# Reshaping a minibinder against a 2Fe-2S ferredoxin domain

The starting design was a 78-residue minibinder with three helices. It lay with its third helix against the target, a 2Fe-2S ferredoxin-type domain-containing protein from the Bacteroidota/Chlorobiota group, and its second helix lent support alongside. All structures and binding effects here are model predictions, and experiments might show something different.

Target sequence: MAIILDIKNLNQKTILLSEKKTILHSLAENNIDWMQACGAKGRCTTCKMIILEGEEYLNSLTEAENKFLAQERLKPHERLACQAMPLENEKATISVKVPKIYQLPHIEYQD

Starting binder sequence: SEEEREEEIIRRLKRVMEEELDRLVEEVGEETEAIRRVREETTEEAEEFIERNARRITPEILRAYLRDLFLYYLSLVQ

A model of the two together, with the target as the first chain:
């Protein structure tokens, strides 16, 4: 399985994803600083990513994501990195960007 | 000193937190005992986040987090 995450607005960094891990976990393993305020407990949307391509290669929205969607705290084509996991046995690229509001002030992003 | 600057940033962020929580409670329309508990739980968790992350976050990030967290705890009592 070779599912690649391409972070378009962070120097087009790419990392390899694993079907046994959330995207947030994979980001941390690759030393990519990503906002997450609630410790990946599904109580916030600060780990949000905007899905540009490859949404079909991710698991279905979790209960936490559906709750935030109903509250309009999550929009269509957005996923929480702490909830999103790649589907098993896919070869694909998932392209994302870090939403402006959650960009860290010490990191340079491309918009 | 660097400690004094960090303490100042934390104080500013806690003020932002209190102002946002005031707005969130006002949006609910009444302040029941349950809503006071929601605010209390939100405050405890958010203060810990502020103290650990004061130098890497913005007021905008904090306000968004507070709204998410407040809504989460609110959903548990409704």

On helix 3, binder Asp68 hydrogen-bonded to target Thr45 and formed a salt bridge with target Arg73, while binder Tyr65 rested on target Ala37, Cys44 and Thr46. The binder's Glu45, Leu69, Tyr72 and Tyr73 gathered around target Arg43. Each mutant was made from the baseline, meaning the best design up to that point.

## Mutant 1

Together, p.Glu45Phe in helix 2 and p.Arg67Ala and p.Leu71Ala in helix 3 left predicted binding about the same. Binder position 45 traded its salt bridge with target Arg43 for packing on target Ala37. Binder Glu41 took over the bridge, which may have cushioned the change. The starting design remained the baseline.

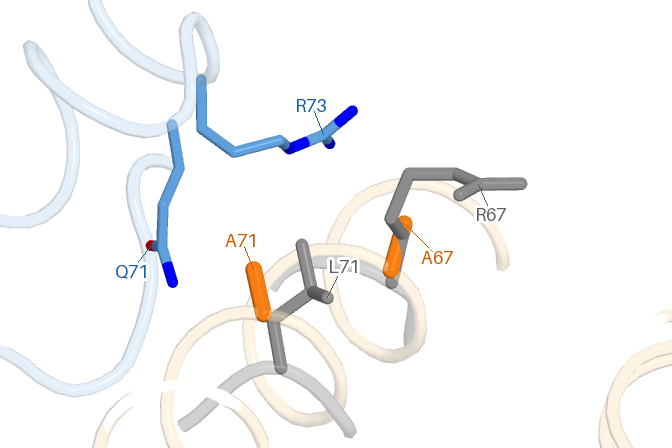
The p.Leu71Ala and p.Arg67Ala swaps, with old side chains in gray, new ones in orange, and target Gln71 and Arg73 in blue. Each close-up shows one of several predicted models, with close polar atoms joined by dashes; the text counts only contacts that most of the models share.

## Mutant 2

Combining p.Arg56Leu in helix 2 with p.Ala64Glu and p.Asp68Tyr in helix 3 gave a far poorer predicted binder. The model could not place it reliably. Tyrosine lacks the charge that paired binder Asp68 with target Arg73, a plausible cause, though the other swaps may have contributed.

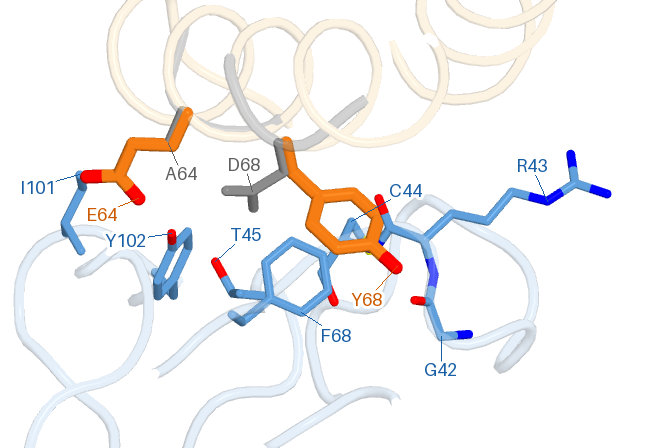
The p.Asp68Tyr and p.Ala64Glu swaps laid onto the baseline pose, near target Cys44, Thr45, Phe68 and Tyr102.

## Mutant 3

With p.Glu60Ala, p.Ile61Met and p.Ala64Ser, all in helix 3, predicted binding was stronger. Binder Ser64 kept the backbone hydrogen bond to target Arg73, and its small hydroxyl added bonds to target Arg73 and Tyr102. Binder Met61 covered target Met35 and Tyr102 as isoleucine had, while Ala60 largely withdrew from target Ile101. The new bonds may have helped, but no swap was tested alone. All three entered the baseline.

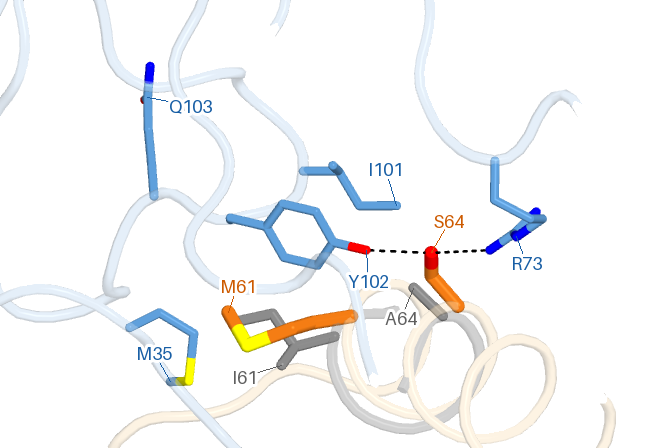
The p.Ile61Met and p.Ala64Ser swaps beside target Met35, Arg73 and Tyr102.

## Mutant 4

The set of p.Ile57Asp, p.Ala60Gly and p.Leu71Met was computed to be unfavorable. Binder loop position 57 lost its faint contact with target Met35 and Pro105, whereas binder Met71 kept leucine's partners. Charge near that nonpolar patch, or a flexible glycine in helix 3, might explain the decline.

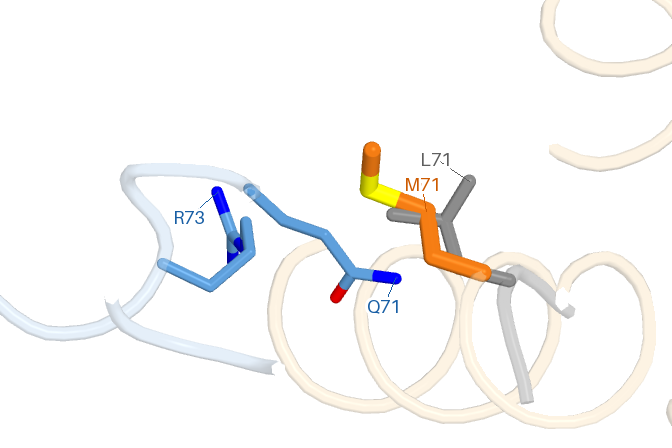
The p.Leu71Met swap against target Gln71 and Arg73.

## Mutant 5

A design carrying p.Arg56Trp, p.Asp68Met and p.Leu71Trp was much less likely to bind, by the model. No dependable binding position emerged. Methionine could not be expected to reproduce binder Asp68's polar links to target Thr45 and Arg73, although the bulky tryptophans complicate that reading.

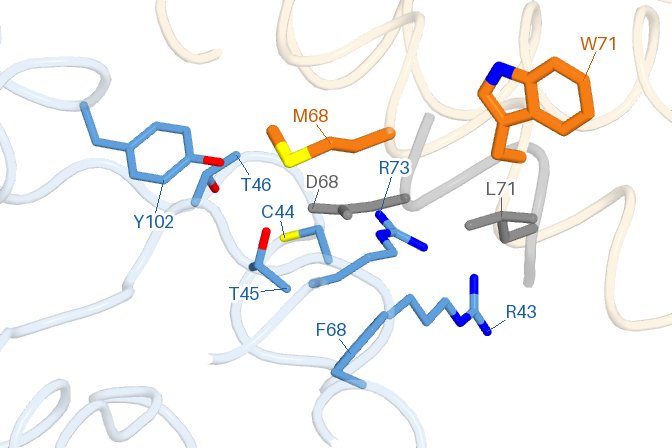
The p.Asp68Met and p.Leu71Trp swaps with target Thr45, Phe68 and Arg73.

## Mutant 6

On its own, p.Leu69Phe in helix 3 weakened predicted binding. The ring kept leucine's contact with target Arg43 and reached target Cys38, but binder Glu45 and Tyr73 lost their polar links to that arginine. The extra bulk may have disturbed the fit around it.

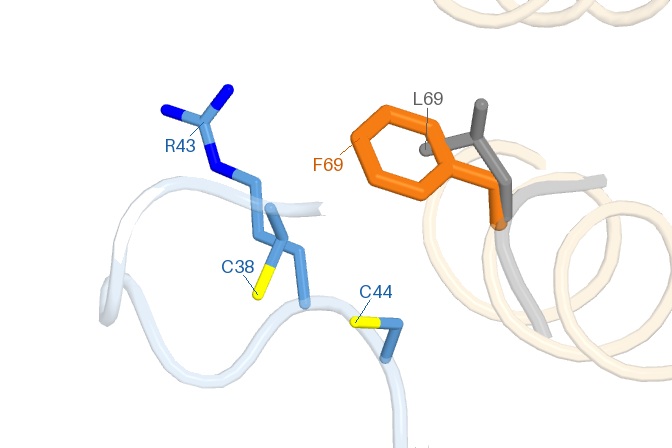
The p.Leu69Phe swap among target Cys38, Arg43 and Cys44.

## Mutant 7

The helix 3 swap p.Arg67Ile made little difference to predicted binding and was not kept. Isoleucine still leaned on target Arg73 without putting a positive charge beside it. Any relief from repulsion was apparently small or offset, perhaps by binder Leu69 losing contact with target Arg43.

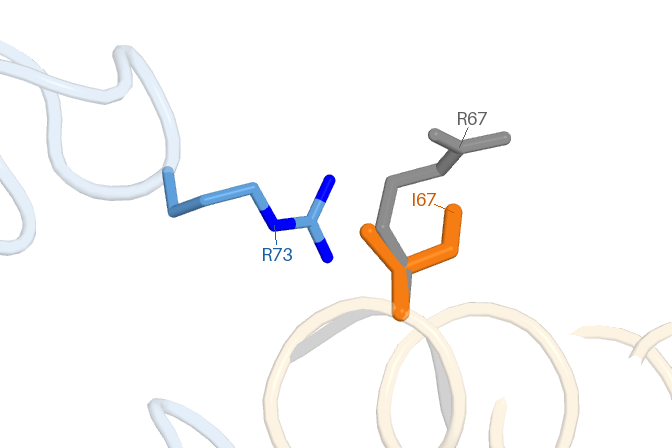
The p.Arg67Ile swap next to target Arg73.

## Mutant 8

After p.Arg67Leu, p.Leu71Trp and p.Tyr72His, the design was about as likely to bind, by the model. Binder Leu67 and His72 retained their respective partners, target Arg73 and Arg43. Binder Trp71 stayed on target Gln71 but left Arg73. These helix 3 sites seemed accommodating, and the baseline stood.

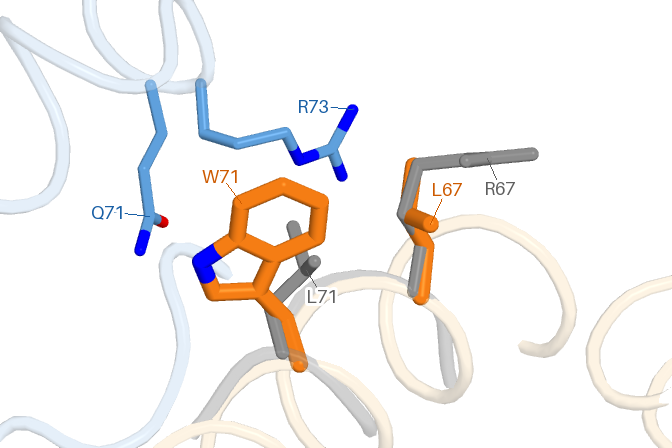
The p.Leu71Trp and p.Arg67Leu swaps facing target Gln71 and Arg73.

## Mutant 9

Predicted binding became far weaker with p.Ser64Val alone. Valine packed against target Ile101 and Tyr102 but lost serine's hydrogen bonds, including the backbone bond to target Arg73. Its side chain branches close to the backbone and may have kept helix 3 from seating closely.

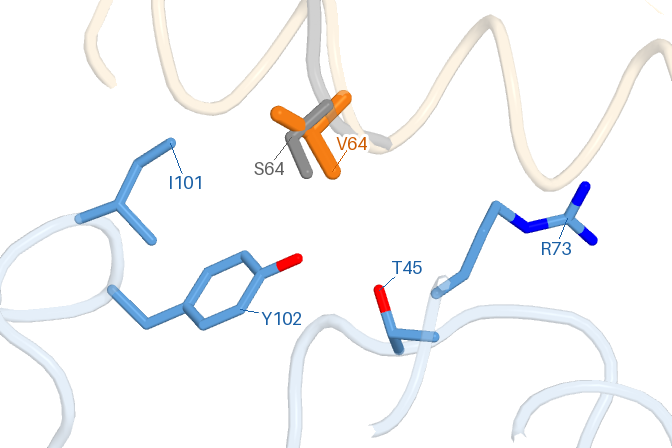
The p.Ser64Val swap with target Thr45, Arg73, Ile101 and Tyr102.

## Mutant 10

The swaps p.Phe49Met, p.Asp68Leu and p.Leu71Pro were computed to be highly unfavorable. The complex was too uncertain to read new contacts from. Possible costs included removing the helix 2 ring that lay on target Ala37, losing the charge facing target Arg73, and distorting helix 3 with proline.

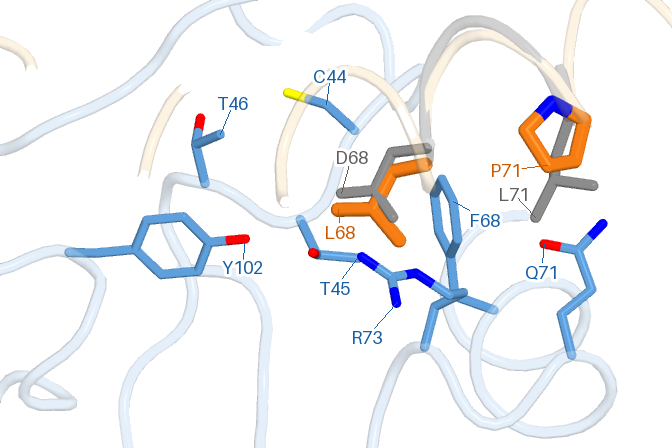
The p.Asp68Leu and p.Leu71Pro swaps overlaid on the baseline pose, near target Thr45, Gln71 and Arg73.

## Mutant 11

Introducing p.Arg56Lys, p.Ser64Pro and p.Arg67Met produced a comparable predicted binder, which was not carried forward. Binder position 56 lost its salt bridge to target Asp33, and Met67 stayed against target Arg73. Unlike valine, proline at binder position 64 preserved the backbone bond to that arginine, suggesting that close seating mattered more than the hydroxyl.

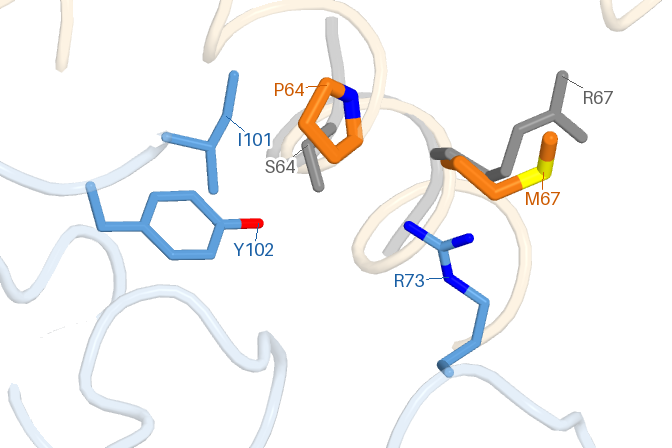
The p.Ser64Pro and p.Arg67Met swaps beside target Arg73, Ile101 and Tyr102.

## Mutant 12

With p.Ile57Phe, p.Asp68Tyr and p.Tyr72Arg, predicted binding was much weaker. The model found no convincing arrangement of the pair. Binder Asp68 was missing again, and binder Arg72 might also have been repelled by target Arg43, where tyrosine had rested.

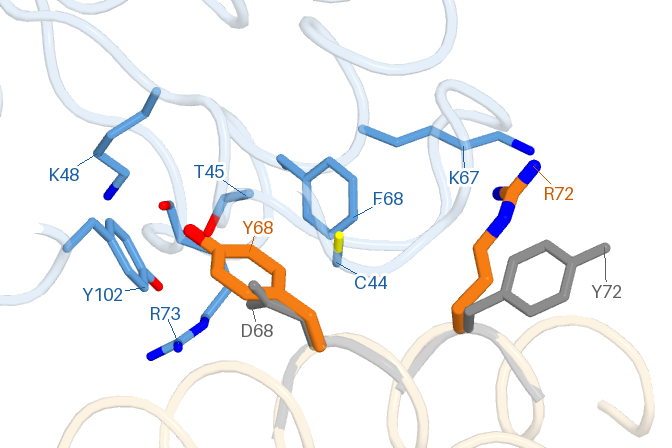
The p.Asp68Tyr and p.Tyr72Arg swaps placed on the baseline pose, with target Thr45, Lys67, Phe68 and Arg73.

## Mutant 13

The combination of p.Arg55Ala, p.Asp68Lys and p.Leu71Ile made a much poorer predicted binder. Its placement was unresolved. Binder Arg55, in helix 2, had only grazed target Pro105, so reversing the charge that faced target Arg73 seems the likelier cause.

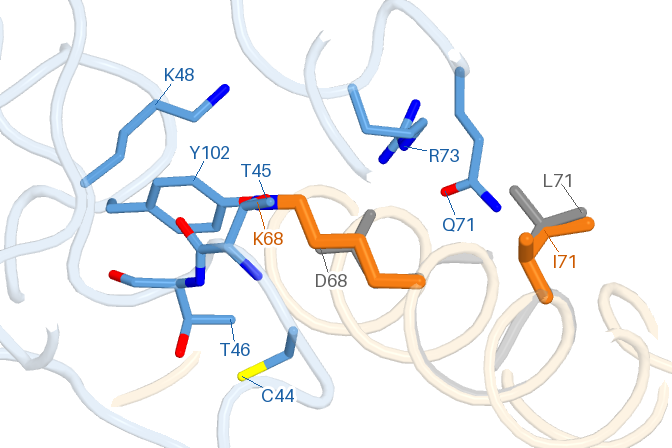
The p.Asp68Lys and p.Leu71Ile swaps laid onto the baseline pose, near target Thr45, Gln71 and Arg73.

## Mutant 14

By the model, p.Arg56Val, p.Asp68Asn and p.Tyr72His left the design far less likely to bind. It could not be docked with any certainty. Asparagine resembles aspartate in size but is neutral, hinting that shape alone did not satisfy target Thr45 and Arg73, though this swap was not isolated.

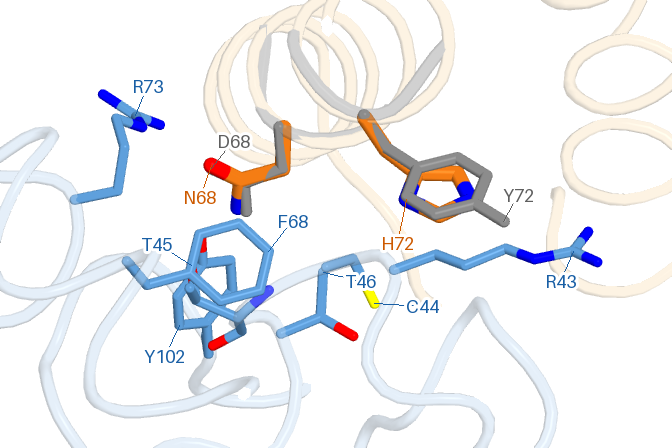
The p.Asp68Asn and p.Tyr72His swaps overlaid on the baseline pose, with target Arg43, Thr45 and Arg73.

## Mutant 15

On its own, p.Arg56Tyr in helix 2 strengthened predicted binding. Arginine had bridged to target Asp33 and touched Leu104, whereas tyrosine settled against target Pro105 and His106. Aromatic rings pack well on proline and histidine, which probably outweighed losing both the bridge and binder Tyr73's hydrogen bond to target Arg43. This mutant became the baseline.

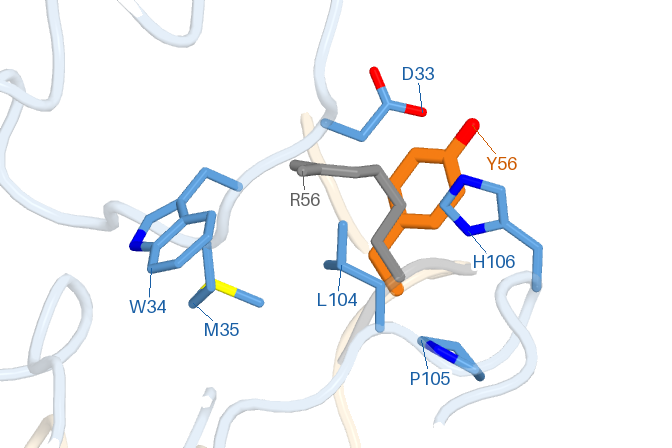
The p.Arg56Tyr swap near target Asp33, Leu104, Pro105 and His106.

## Mutant 16

Taken alone, p.Asp68Tyr was computed to be strongly unfavorable, and the model no longer gave a trustworthy complex. Aspartate had fitted against target Cys44 and Phe68, bonded to both the backbone and side chain of target Thr45, and paired with target Arg73. A large neutral ring presumably suited neither the space nor its chemistry.

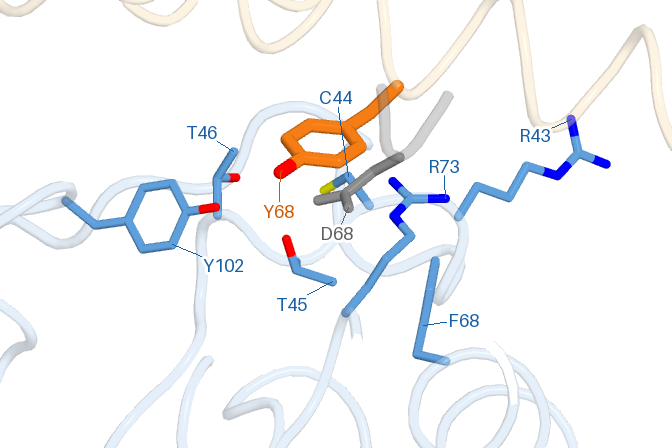
The p.Asp68Tyr swap among target Cys44, Thr45, Phe68 and Arg73.

## Mutant 17

Predicted binding was essentially unchanged by p.Val16Leu. This helix 1 position had no lasting contact with the target before or after, and the conservative swap was not kept.

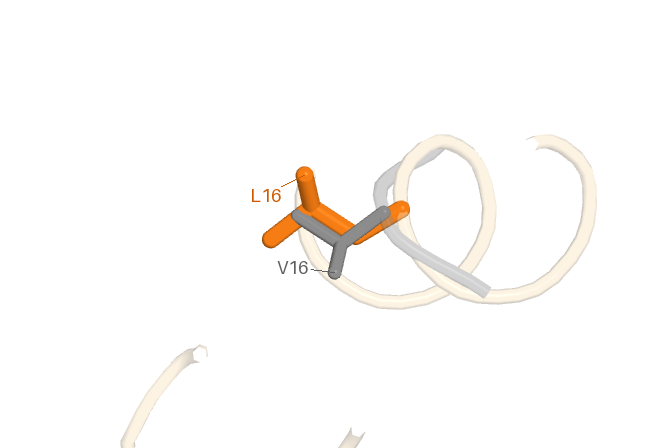
The p.Val16Leu swap, with no target residue near enough to draw.

## Mutant 18

Together, p.Tyr56Arg, p.Leu69Phe and p.Tyr72Phe yielded a far poorer predicted binder. Binder Arg56 regained its bridge to target Asp33 but gave up the ring packing on Pro105 and His106. Binder Phe69 spread onto target Cys38 and Cys44, while Phe72 stayed on target Arg43. The earlier single swaps suggest that positions 56 and 69 both contributed.

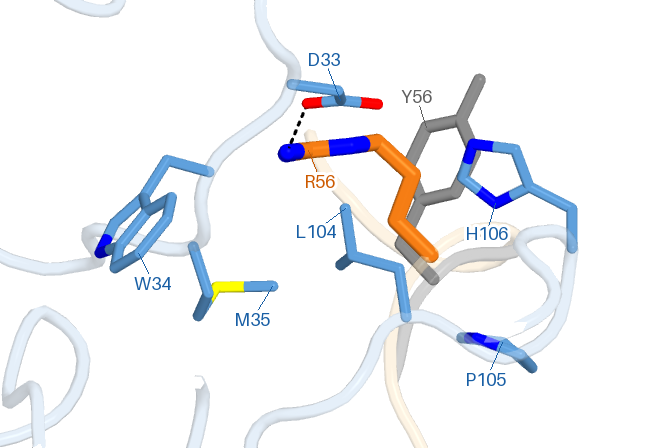
The p.Tyr56Arg swap with target Asp33, Met35, Leu104, Pro105 and His106.

## Mutant 19

With p.Arg12Glu, p.Leu69Phe and p.Tyr72Phe, the design was much less likely to bind, by the model. Binder position 12, in helix 1, stayed off the interface. Binder Phe69 added contacts with target Ala37, Cys38 and Cys44, again suggesting too much bulk. Binder Phe72 still met target Arg43, so the contacts do not reveal whether losing its hydroxyl mattered.

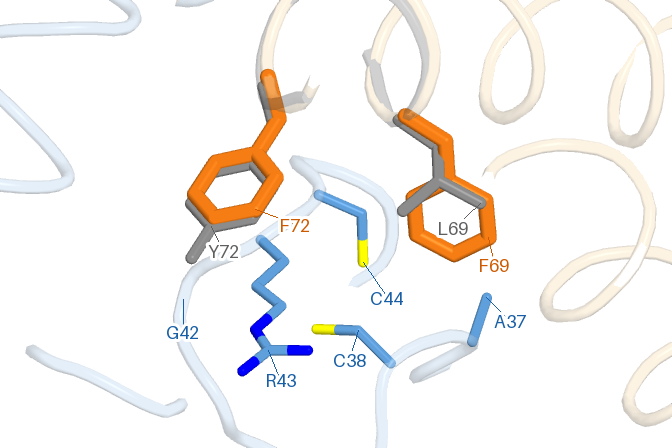
The p.Leu69Phe and p.Tyr72Phe swaps beside target Ala37, Cys38, Arg43 and Cys44.

## What this target wants from a binder

The best design was mutant 15, carrying p.Arg56Tyr, p.Glu60Ala, p.Ile61Met and p.Ala64Ser. It was a far better predicted binder than the start, with a confidently modelled interface.

Final binder sequence: SEEEREEEIIRRLKRVMEEELDRLVEEVGEETEAIRRVREETTEEAEEFIERNARYITPAMLRSYLRDLFLYYLSLVQ

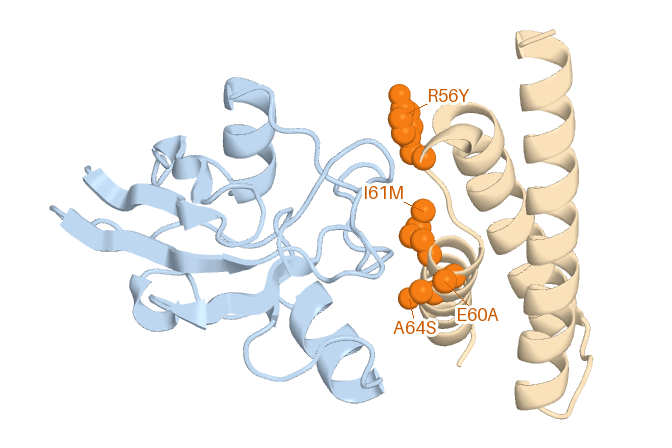
The final complex, with the target pale blue, the binder pale orange, and side chains that differ from the start as orange spheres.

Above all, the predictions favor aspartate at binder position 68, joining target Thr45 and Arg73. Every mutant that replaced it fared far worse, although only tyrosine was tested alone. At binder position 64 they favor a compact residue, such as serine, that preserves the backbone bond to target Arg73. At binder position 56 they prefer tyrosine against target Pro105 and His106 to a salt-bridging arginine.

Binder Phe49, Met61 and Tyr65 supplied the surrounding nonpolar packing, though their individual worth was not established. Binder positions 67 and 71 accepted varied side chains with little predicted change. The changes to avoid, by the model, are replacing binder Asp68, putting a branched valine at position 64, and enlarging Leu69 to phenylalanine, which touched more of the target yet weakened predicted binding.